The target is a putative glucan synthesis protein from the Rhizobium/Agrobacterium group: MSVSDYRFAIEKLKNNGVEIDYLIPASDDLIRSLEDRLGVNLPLSYKAMLSEFGILGFGGNDFYGLGKTGLDGKNAPSVVFTTERSRKDREISDTMVRIKASGYGPFYVIDCAETTTPGESPIYELDERGMSYGSKRVADSFGAFVLEHVNEYFAHLT

The starting design is a 94-residue minibinder: DRYRVRIHPYVDDRPYRDRNGRLDDPERFPLILETRDGRRTFRDVRKRYDPEYGVFEVRVELRDRGREFEYDLEVFYNEDLDRFSAEVVRQREL

Structure prediction before any mutation:
Amino acid sequence: MSVSDYRFAIEKLKNNGVEIDYLIPASDDLIRSLEDRLGVNLPLSYKAMLSEFGILGFGGNDFYGLGKTGLDGKNAPSVVFTTERSRKDREISDTMVRIKASGYGPFYVIDCAETTTPGESPIYELDERGMSYGSKRVADSFGAFVLEHVNEYFAHLT
Amino acid sequence: DRYRVRIHPYVDDRPYRDRNGRLDDPERFPLILETRDGRRTFRDVRKRYDPEYGVFEVRVELRDRGREFEYDLEVFYNEDLDRFSAEVVRQREL
């Protein structure tokens, strides 16, 4: 279950003393306003991250979300900014939400039009020029996606 | 993976801030790029301002394991961290 994967990932970070950045929990009303603004229904595991951290940051990984500026963010890691910019530039569809950079060009989106399990949507890696130039599914949920990044983080510490 | 050299770019703008935290010359602070093999520092990096999105476009080159790479970055003010940040938008092997 993707929320379980998300919770397990966060507990692993906390239990190992990893510094977690941002820590500006989003209210339920703000999360609902985000869904209205972007025209999507967000996955449960992504909303769990918004509710707990707003924006999740650790070890050089930023998972975009809602910070001090709420819906009015002017830059990354505001998910409104990154998503609306990429939609304006025709890099992603109107059902996609841009949540992370890869660090080598490609970026990651949630495709909110697809359901993998109840309340969850897949994560795609898109070419840096946008979906028309390449896409691939990299996770079945946001929670699994976070867990993969946490596991990779610890694998590189050894 | 033939094209994937992940970096975690960040900006050290502390040397360029006055005692009130204001930047004297935001176009001349160092960029710090971290790679799997180590840390690289780029200084006096030329930046081109994009007024539409409020970001500085930056291009840097680095060598990793005998291969040469070019990175296009965006440098921007991160309101949540109260500092400049950078994000990779493209990588190309030379």

On one side of the site, the target's Ser102–Tyr104 loop meets binder Arg6, Ile7 and Val88. Binder strands lie across target Tyr64, Asn75, Ala76 and Arg85, and the binder loop at 79–81 reaches target Tyr22 and Gly67–Thr69. All structures here are computed, and every verdict on binding is a prediction from the modelled interface, not a measurement.

The starting sequence is our working design, and the first mutant changes its Val89 to Ile and Arg90 to Tyr. The valine grazes target Gly105 and Glu128, while the arginine rests against Glu128. The mutant ranks lower. Both new side chains keep the same neighbours, so the contacts explain little, though losing a positive charge beside a glutamate may matter.

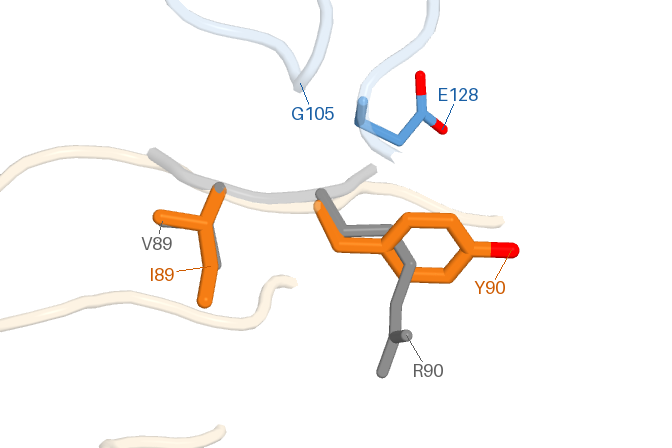
Val89 to Ile and Arg90 to Tyr, with old side chains gray, new ones orange, and target Gly105 and Glu128 blue. The close-ups each come from a single predicted structure, whose polar contacts are dashed; the text follows the consensus of the predictions, so the two can differ.

Asn78 to Leu and Glu87 to Phe replace side chains that hydrogen-bond to target Tyr22 and Tyr64, respectively. This pair is predicted to impair binding severely. The binder can no longer be placed reliably, so I can only suspect that a hydrophobic group suits one or both polar spots poorly.

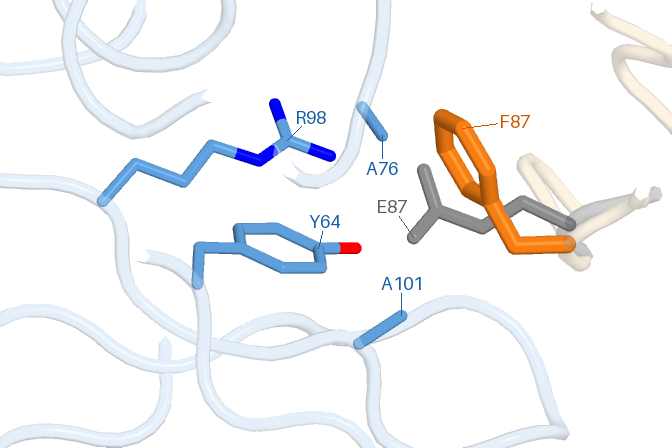
Glu87 to Phe, with target Tyr64, Ala76, Arg98 and Ala101.

Next come Ile7 to Thr and Leu81 to Phe. The isoleucine shares a backbone hydrogen bond with target Gly103, and the leucine leans on target Tyr22. The ranking hardly moves, and neither change is kept. Thr7 adds a bond to the Gly103 backbone and Phe81 reaches target Pro77, but binder Arg6 loses its salt bridge to target Glu152, so gains and losses may cancel.

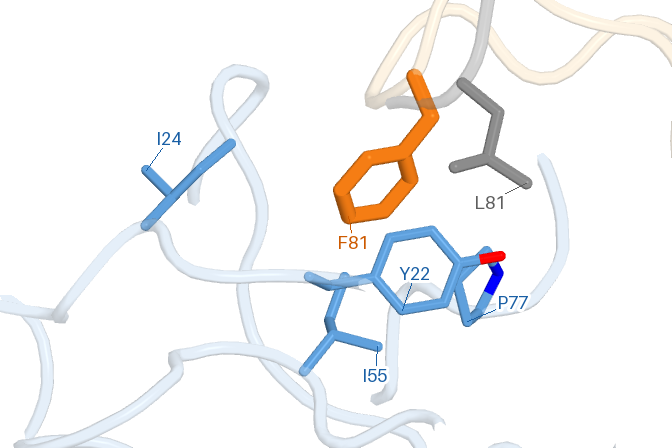
Leu81 to Phe beside target Tyr22, Ile24, Ile55 and Pro77.

Phe76 to Trp enlarges a ring lying on target Asn75 and Ala76, while Asn78 to Asp alters the partner of target Tyr22. This mutant comes out behind in the prediction. Trp76 gains a hydrogen bond to the Ala76 backbone, and Asp78 merely brushes the target. Either the bulk or the new charge could be responsible.

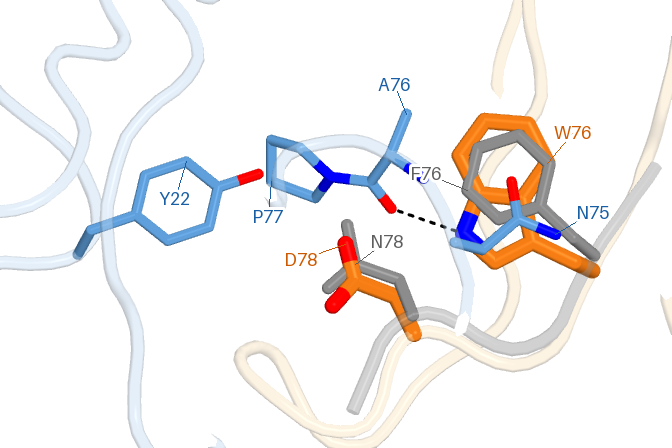
Phe76 to Trp and Asn78 to Asp, with target Tyr22, Asn75, Ala76 and Pro77.

Val55 to Thr, at the fringe of target Asn75 and Arg85, is paired with Asp80 to Glu, where the aspartate touches target Tyr22 and Gly67 and bonds to the Lys68 backbone. Predicted binding is essentially unchanged, and the working design stays. Glu80 adds hydrogen bonds to target Thr69 and reaches Ile55, but contacts with target Phe81 and Glu128 fade elsewhere, perhaps offsetting this.

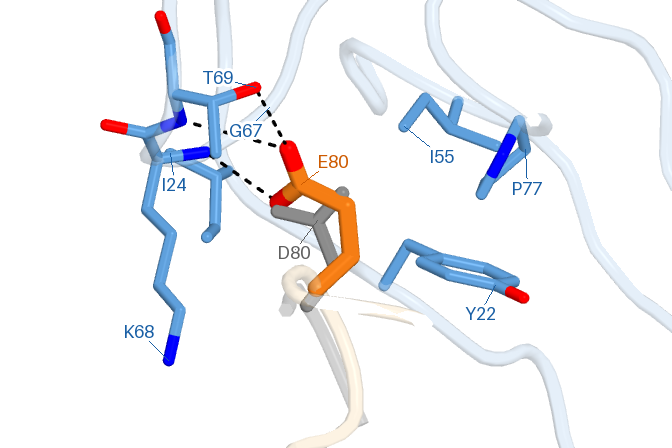
Asp80 to Glu among target Tyr22, Ile55, Gly67, Lys68 and Thr69.

Another mutant combines Glu74 to Asp, Phe76 to Tyr, Glu79 to Phe and Gln91 to Leu. In order, the old residues engage target Arg85, Asn75 and Ala76, Lys68 and Thr69, and Tyr104. It ranks far lower. The replacements keep their partners except for Phe79, which moves to target Lys74, and across the site the bonds to the backbone of target Gly60 and Gly103 disappear. The binder may be seated less well overall.

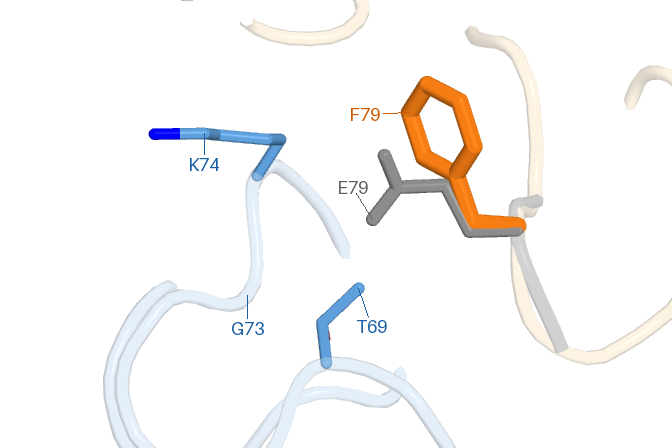
Glu79 to Phe near target Thr69, Gly73 and Lys74.

Now take His8 to Asn, Glu74 to Asn, Phe76 to Asp and Arg90 to Ala. The histidine bonds to the backbone of target Gly60, and the others meet target Arg85, Asn75 and Ala76, and Glu128. This is expected to be a much weaker binder. The Gly60 bond, the Arg85 salt bridge and the packing against Ala76 and Glu128 all go, which probably outweighs a new bond from Asp76 to target Asn75.

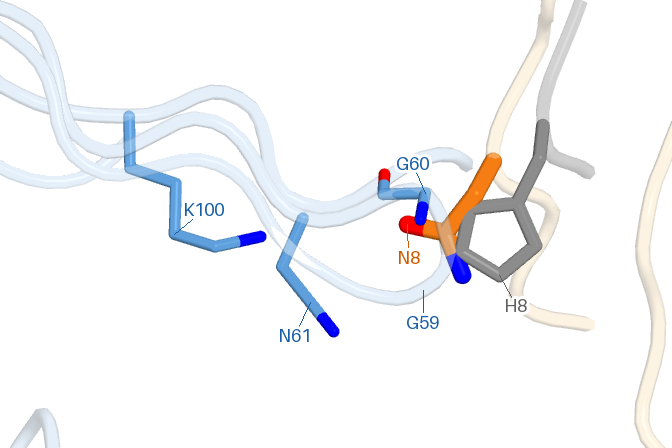
His8 to Asn beside target Gly59, Gly60, Asn61 and Lys100.

Leu81 to Val shortens a side chain on target Tyr22, and Glu87 to Arg reverses the charge of the one bonded to target Tyr64. The prediction puts this mutant far behind. Val81 still touches Tyr22, but Arg87 gives up Tyr64 and sits near target Arg85 and Arg98. Repulsion in this basic patch is a likely contributor.

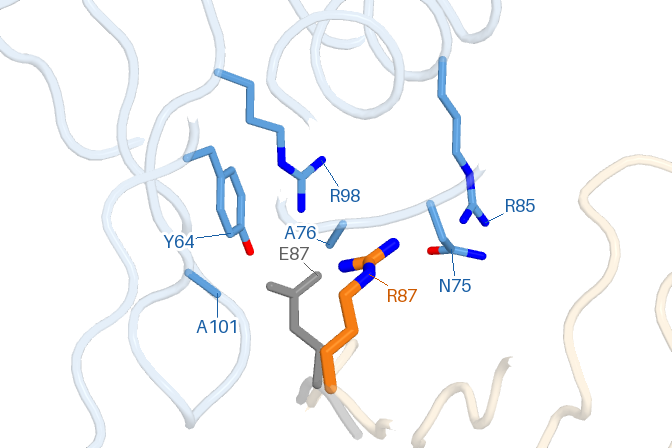
Glu87 to Arg, with target Tyr64, Arg85 and Arg98.

Arg6 to Lys arrives with Glu74 to Leu, Glu79 to Asp and Glu87 to Gln. The arginine bonds to the backbone of target Ser102 and pairs with Glu152, and the glutamates meet target Arg85, Lys68 and Thr69, and Tyr64. Binding is predicted to suffer greatly. Lys6 makes neither of the arginine's polar links and lies near target Lys100, while Leu74 loses Arg85. Gln87 keeps its Tyr64 bond but has no charge, so poorer charge pairing plausibly explains the result.

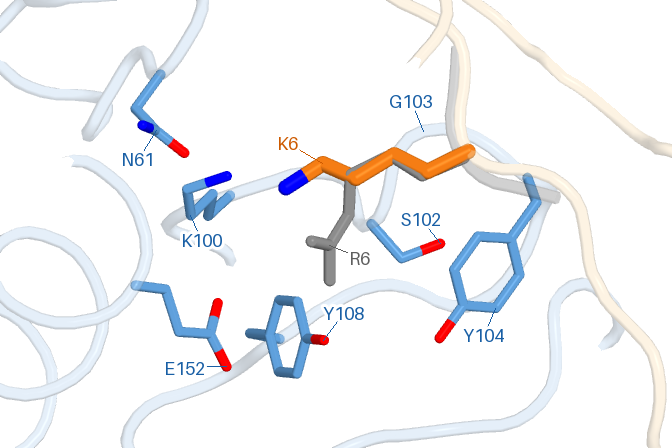
Arg6 to Lys among target Lys100, Ser102, Tyr104 and Glu152.

The next set is Tyr53 to Val, Glu74 to Val, Phe76 to Tyr and Arg90 to His. Tyr53 lies against target Phe81 and Arg85 and bonds to Asp89, with the others on target Arg85, Asn75 and Ala76, and Glu128. The mutant ranks lower. Val53 retains only Arg85 and Val74 falls out of contact, losses that a new bond from His90 to target Glu128 apparently cannot cover.

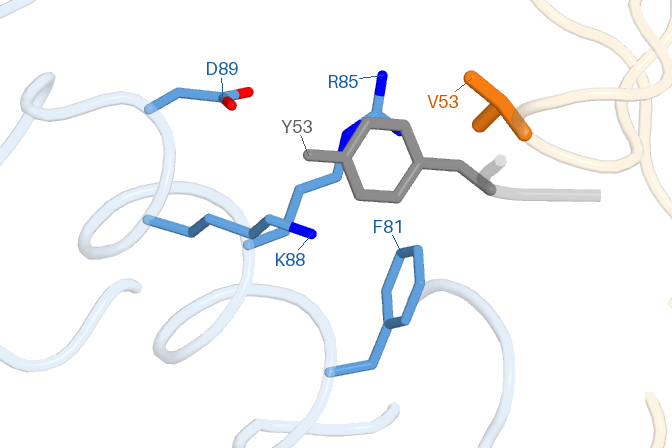
Tyr53 to Val, with target Phe81, Arg85, Lys88 and Asp89.

Asn78 to Asp, Asp80 to Asn and Leu81 to Arg all alter residues touching target Tyr22, and they come with Val89 to Thr, on the margin near target Gly105 and Glu128. This combination is predicted to improve binding, and all four changes enter the working design. Arg81 stays against Tyr22 while forming salt bridges with target Asp21 and Asp62. Arginine suits such a spot because its long stem can lie on a ring while its charged tip reaches acids that leucine cannot use. Asn80 keeps the bond to the target's Lys68 backbone and adds bonds to Thr69, and Asp78 settles against target Pro77. The salt bridges are an attractive explanation, but no change is tested alone.

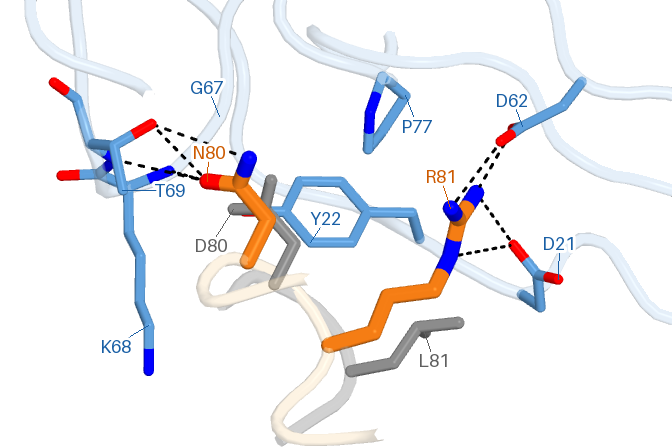
Asp80 to Asn and Leu81 to Arg, with target Asp21, Tyr22, Asp62, Lys68 and Thr69.

Asp12 to Pro and Asp13 to Val affect loop residues with no lasting hold on the target. The mutant comes out ahead in the prediction, so both changes join the working design. The new residues also stay clear of the target. Elsewhere, the backbone of binder Tyr77 gains a bond to target Asn75, while binder Tyr53 lets go of target Arg85 and Asp89. These contacts do not explain the gain, though a stiffer or less negative loop might.

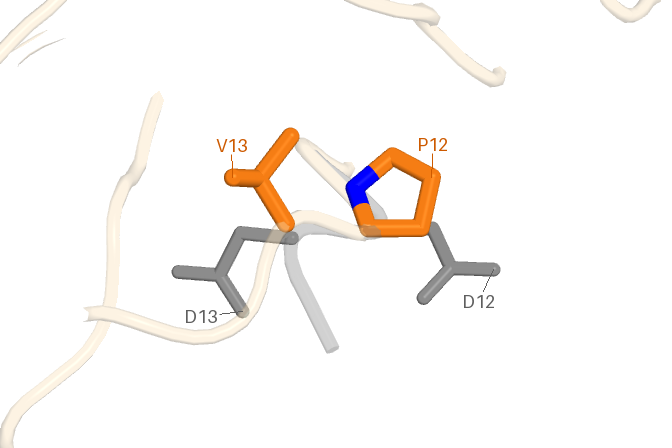
Asp12 to Pro and Asp13 to Val, with no target residue near enough to show.

Tyr10 to Leu replaces a ring that skims target Gly59 and Gly60, and Arg17 to Tyr alters a residue outside the interface. Against the working design, this ranks far lower. Neither new residue engages the target, yet the binder shifts and its Arg6 comes away from target Gly103 and Tyr104. One of the original residues may help shape the binding face.

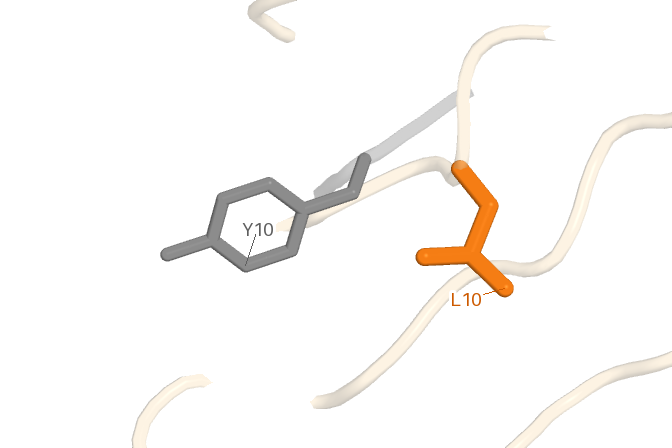
Tyr10 to Leu, with the old binder superimposed on the new pose and no target residue in range.

With Ile7 to Leu and Asp78 to Asn, the old contacts are a backbone bond to target Gly103 and packing against target Pro77. The result is expected to be a weaker binder. Both contacts survive and Asn78 recovers its bond to target Tyr22, but binder Asn80 slips off target Ile55 and Gly67. That rearrangement could be the cost, as could the different shape of Leu7.

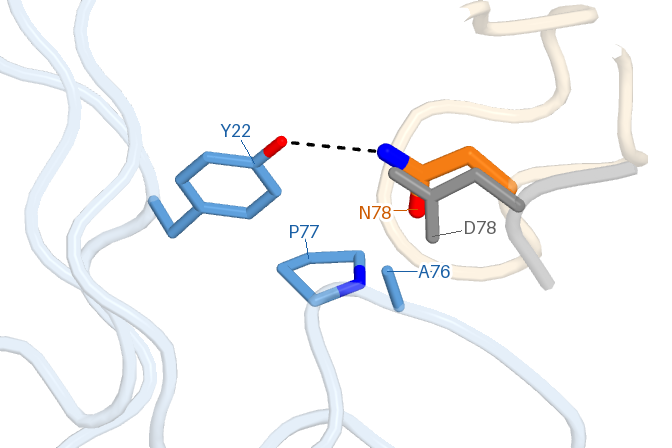
Asp78 to Asn beside target Tyr22, Ala76 and Pro77.

Tyr71 to Asp, Glu74 to Lys, Asp78 to Asn and Glu87 to Ser are made together. The tyrosine just reaches target Gly103, and the acids engage target Arg85, Pro77 and Tyr64. The mutant falls far behind in the prediction. There is no dependable placement to read contacts from, but putting lysine opposite Arg85 while removing another acid from that basic patch is probably unfavorable.

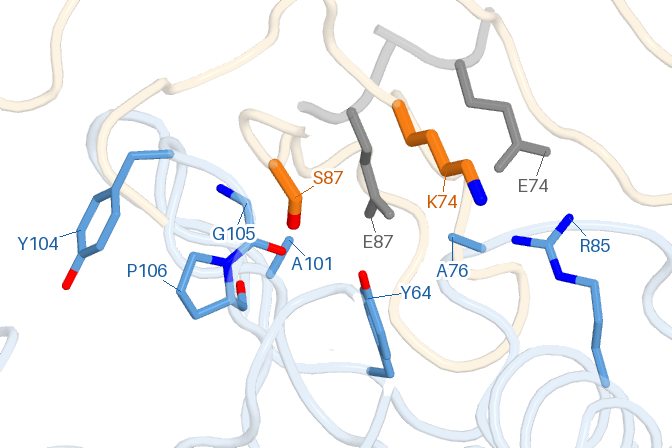
Glu87 to Ser and Glu74 to Lys, superimposed on the earlier design's pose near target Tyr64 and Arg85.

Arg6 to Asn and Arg81 to Leu replace arginines paired with target Glu152 and with target Asp21 and Asp62, respectively. A large loss of binding is predicted. Asn6 still bonds to the target's Ser102 backbone and Leu81 still rests on target Tyr22, but the salt bridges are gone. This suggests that charge and reach matter at one or both positions.

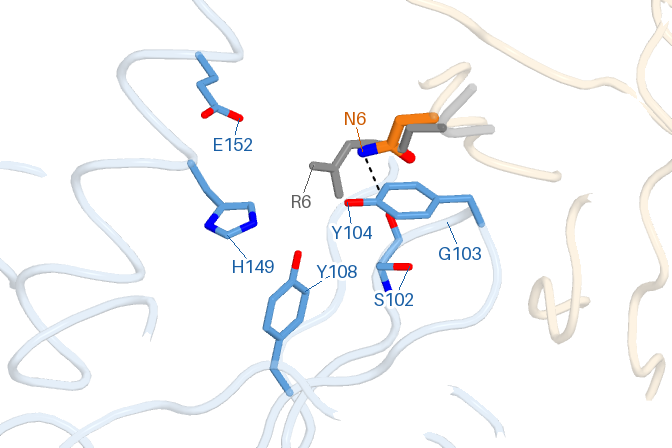
Arg6 to Asn, with target Ser102, Gly103, Tyr104 and Glu152.

Glu79 to His and Thr89 to Gln involve a residue resting on target Thr69 and one grazing target Gly105 and Glu128. This mutant ranks much lower. Both replacements make only glancing contact, and binder Arg6 loses target Gly103 and Glu152. The local contacts hardly account for so large a drop, which may be indirect.

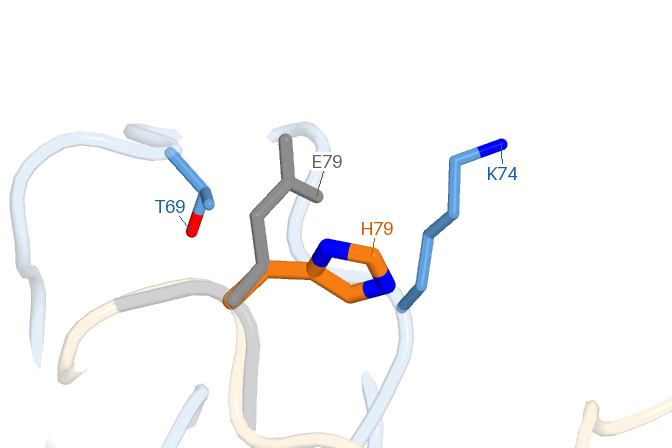
Glu79 to His near target Thr69 and Lys74.

His8 to Glu, Glu74 to Gln, Asp78 to Ile and Arg81 to Gln replace the partners of target Gly60, Arg85, Pro77, and Asp21, Tyr22 and Asp62, in that order. Together they are predicted to impair binding greatly. The binder's position becomes uncertain, plausibly because salt bridges are removed from separate parts of the site at once.

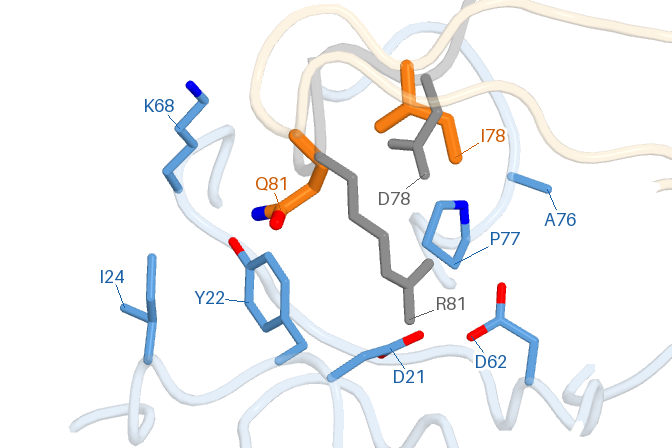
Arg81 to Gln and Asp78 to Ile, superimposed on the earlier design's pose near target Asp21, Tyr22, Asp62 and Pro77.

The best design overall therefore carries Asp12 to Pro, Asp13 to Val, Asn78 to Asp, Asp80 to Asn, Leu81 to Arg and Val89 to Thr. It has a confidently modelled interface and is expected to be a far stronger binder than the start: DRYRVRIHPYVPVRPYRDRNGRLDDPERFPLILETRDGRRTFRDVRKRYDPEYGVFEVRVELRDRGREFEYDLEVFYDENRDRFSAEVTRQREL

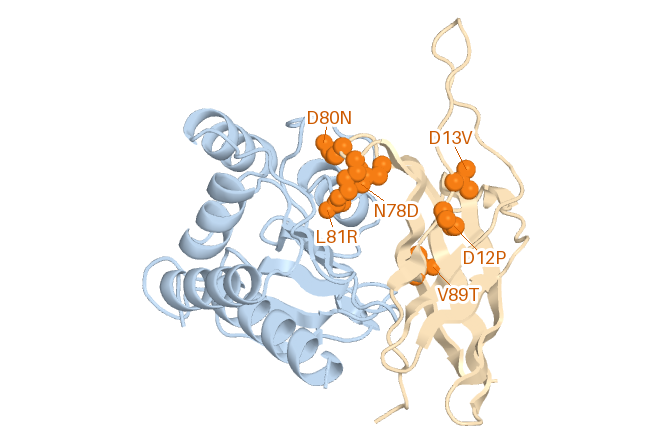
The final complex, with the target pale blue, the binder pale orange, and side chains that differ from the start as orange spheres.

The predictions favor a binder that matches this target's charges patch by patch, although the changes always come in groups, so each position's role is an inference. They favor arginine at binder position 6, lying along target Ser102–Tyr104 and reaching Glu152, and arginine at 81, covering target Tyr22 and pairing with Asp21 and Asp62. Glutamate is preferred at 74, opposite target Arg85, and at 87, bonded to target Tyr64. Every mutant that replaces either glutamate ranks lower.

Around these, the favored binder has His8 and the Ile7 backbone bonded to the target's main chain, Phe76 on target Asn75 and Ala76, and Val88 and Gln91 on target Tyr104. Its polar stretch of Asp78, Glu79 and Asn80 fits against target Pro77 and Gly67–Thr69. Away from the interface, binder Pro12 and Val13 are favored as a pair, as is keeping Tyr10 and Arg17.

The predictions argue against positive or hydrophobic residues at binder positions 74 and 87, shorter substitutes for Arg6 and Arg81, and rings at 79. They also give little reason to chase extra contacts for their own sake, since mutants with Glu80 or Phe81 touch more of the target locally and rank no higher.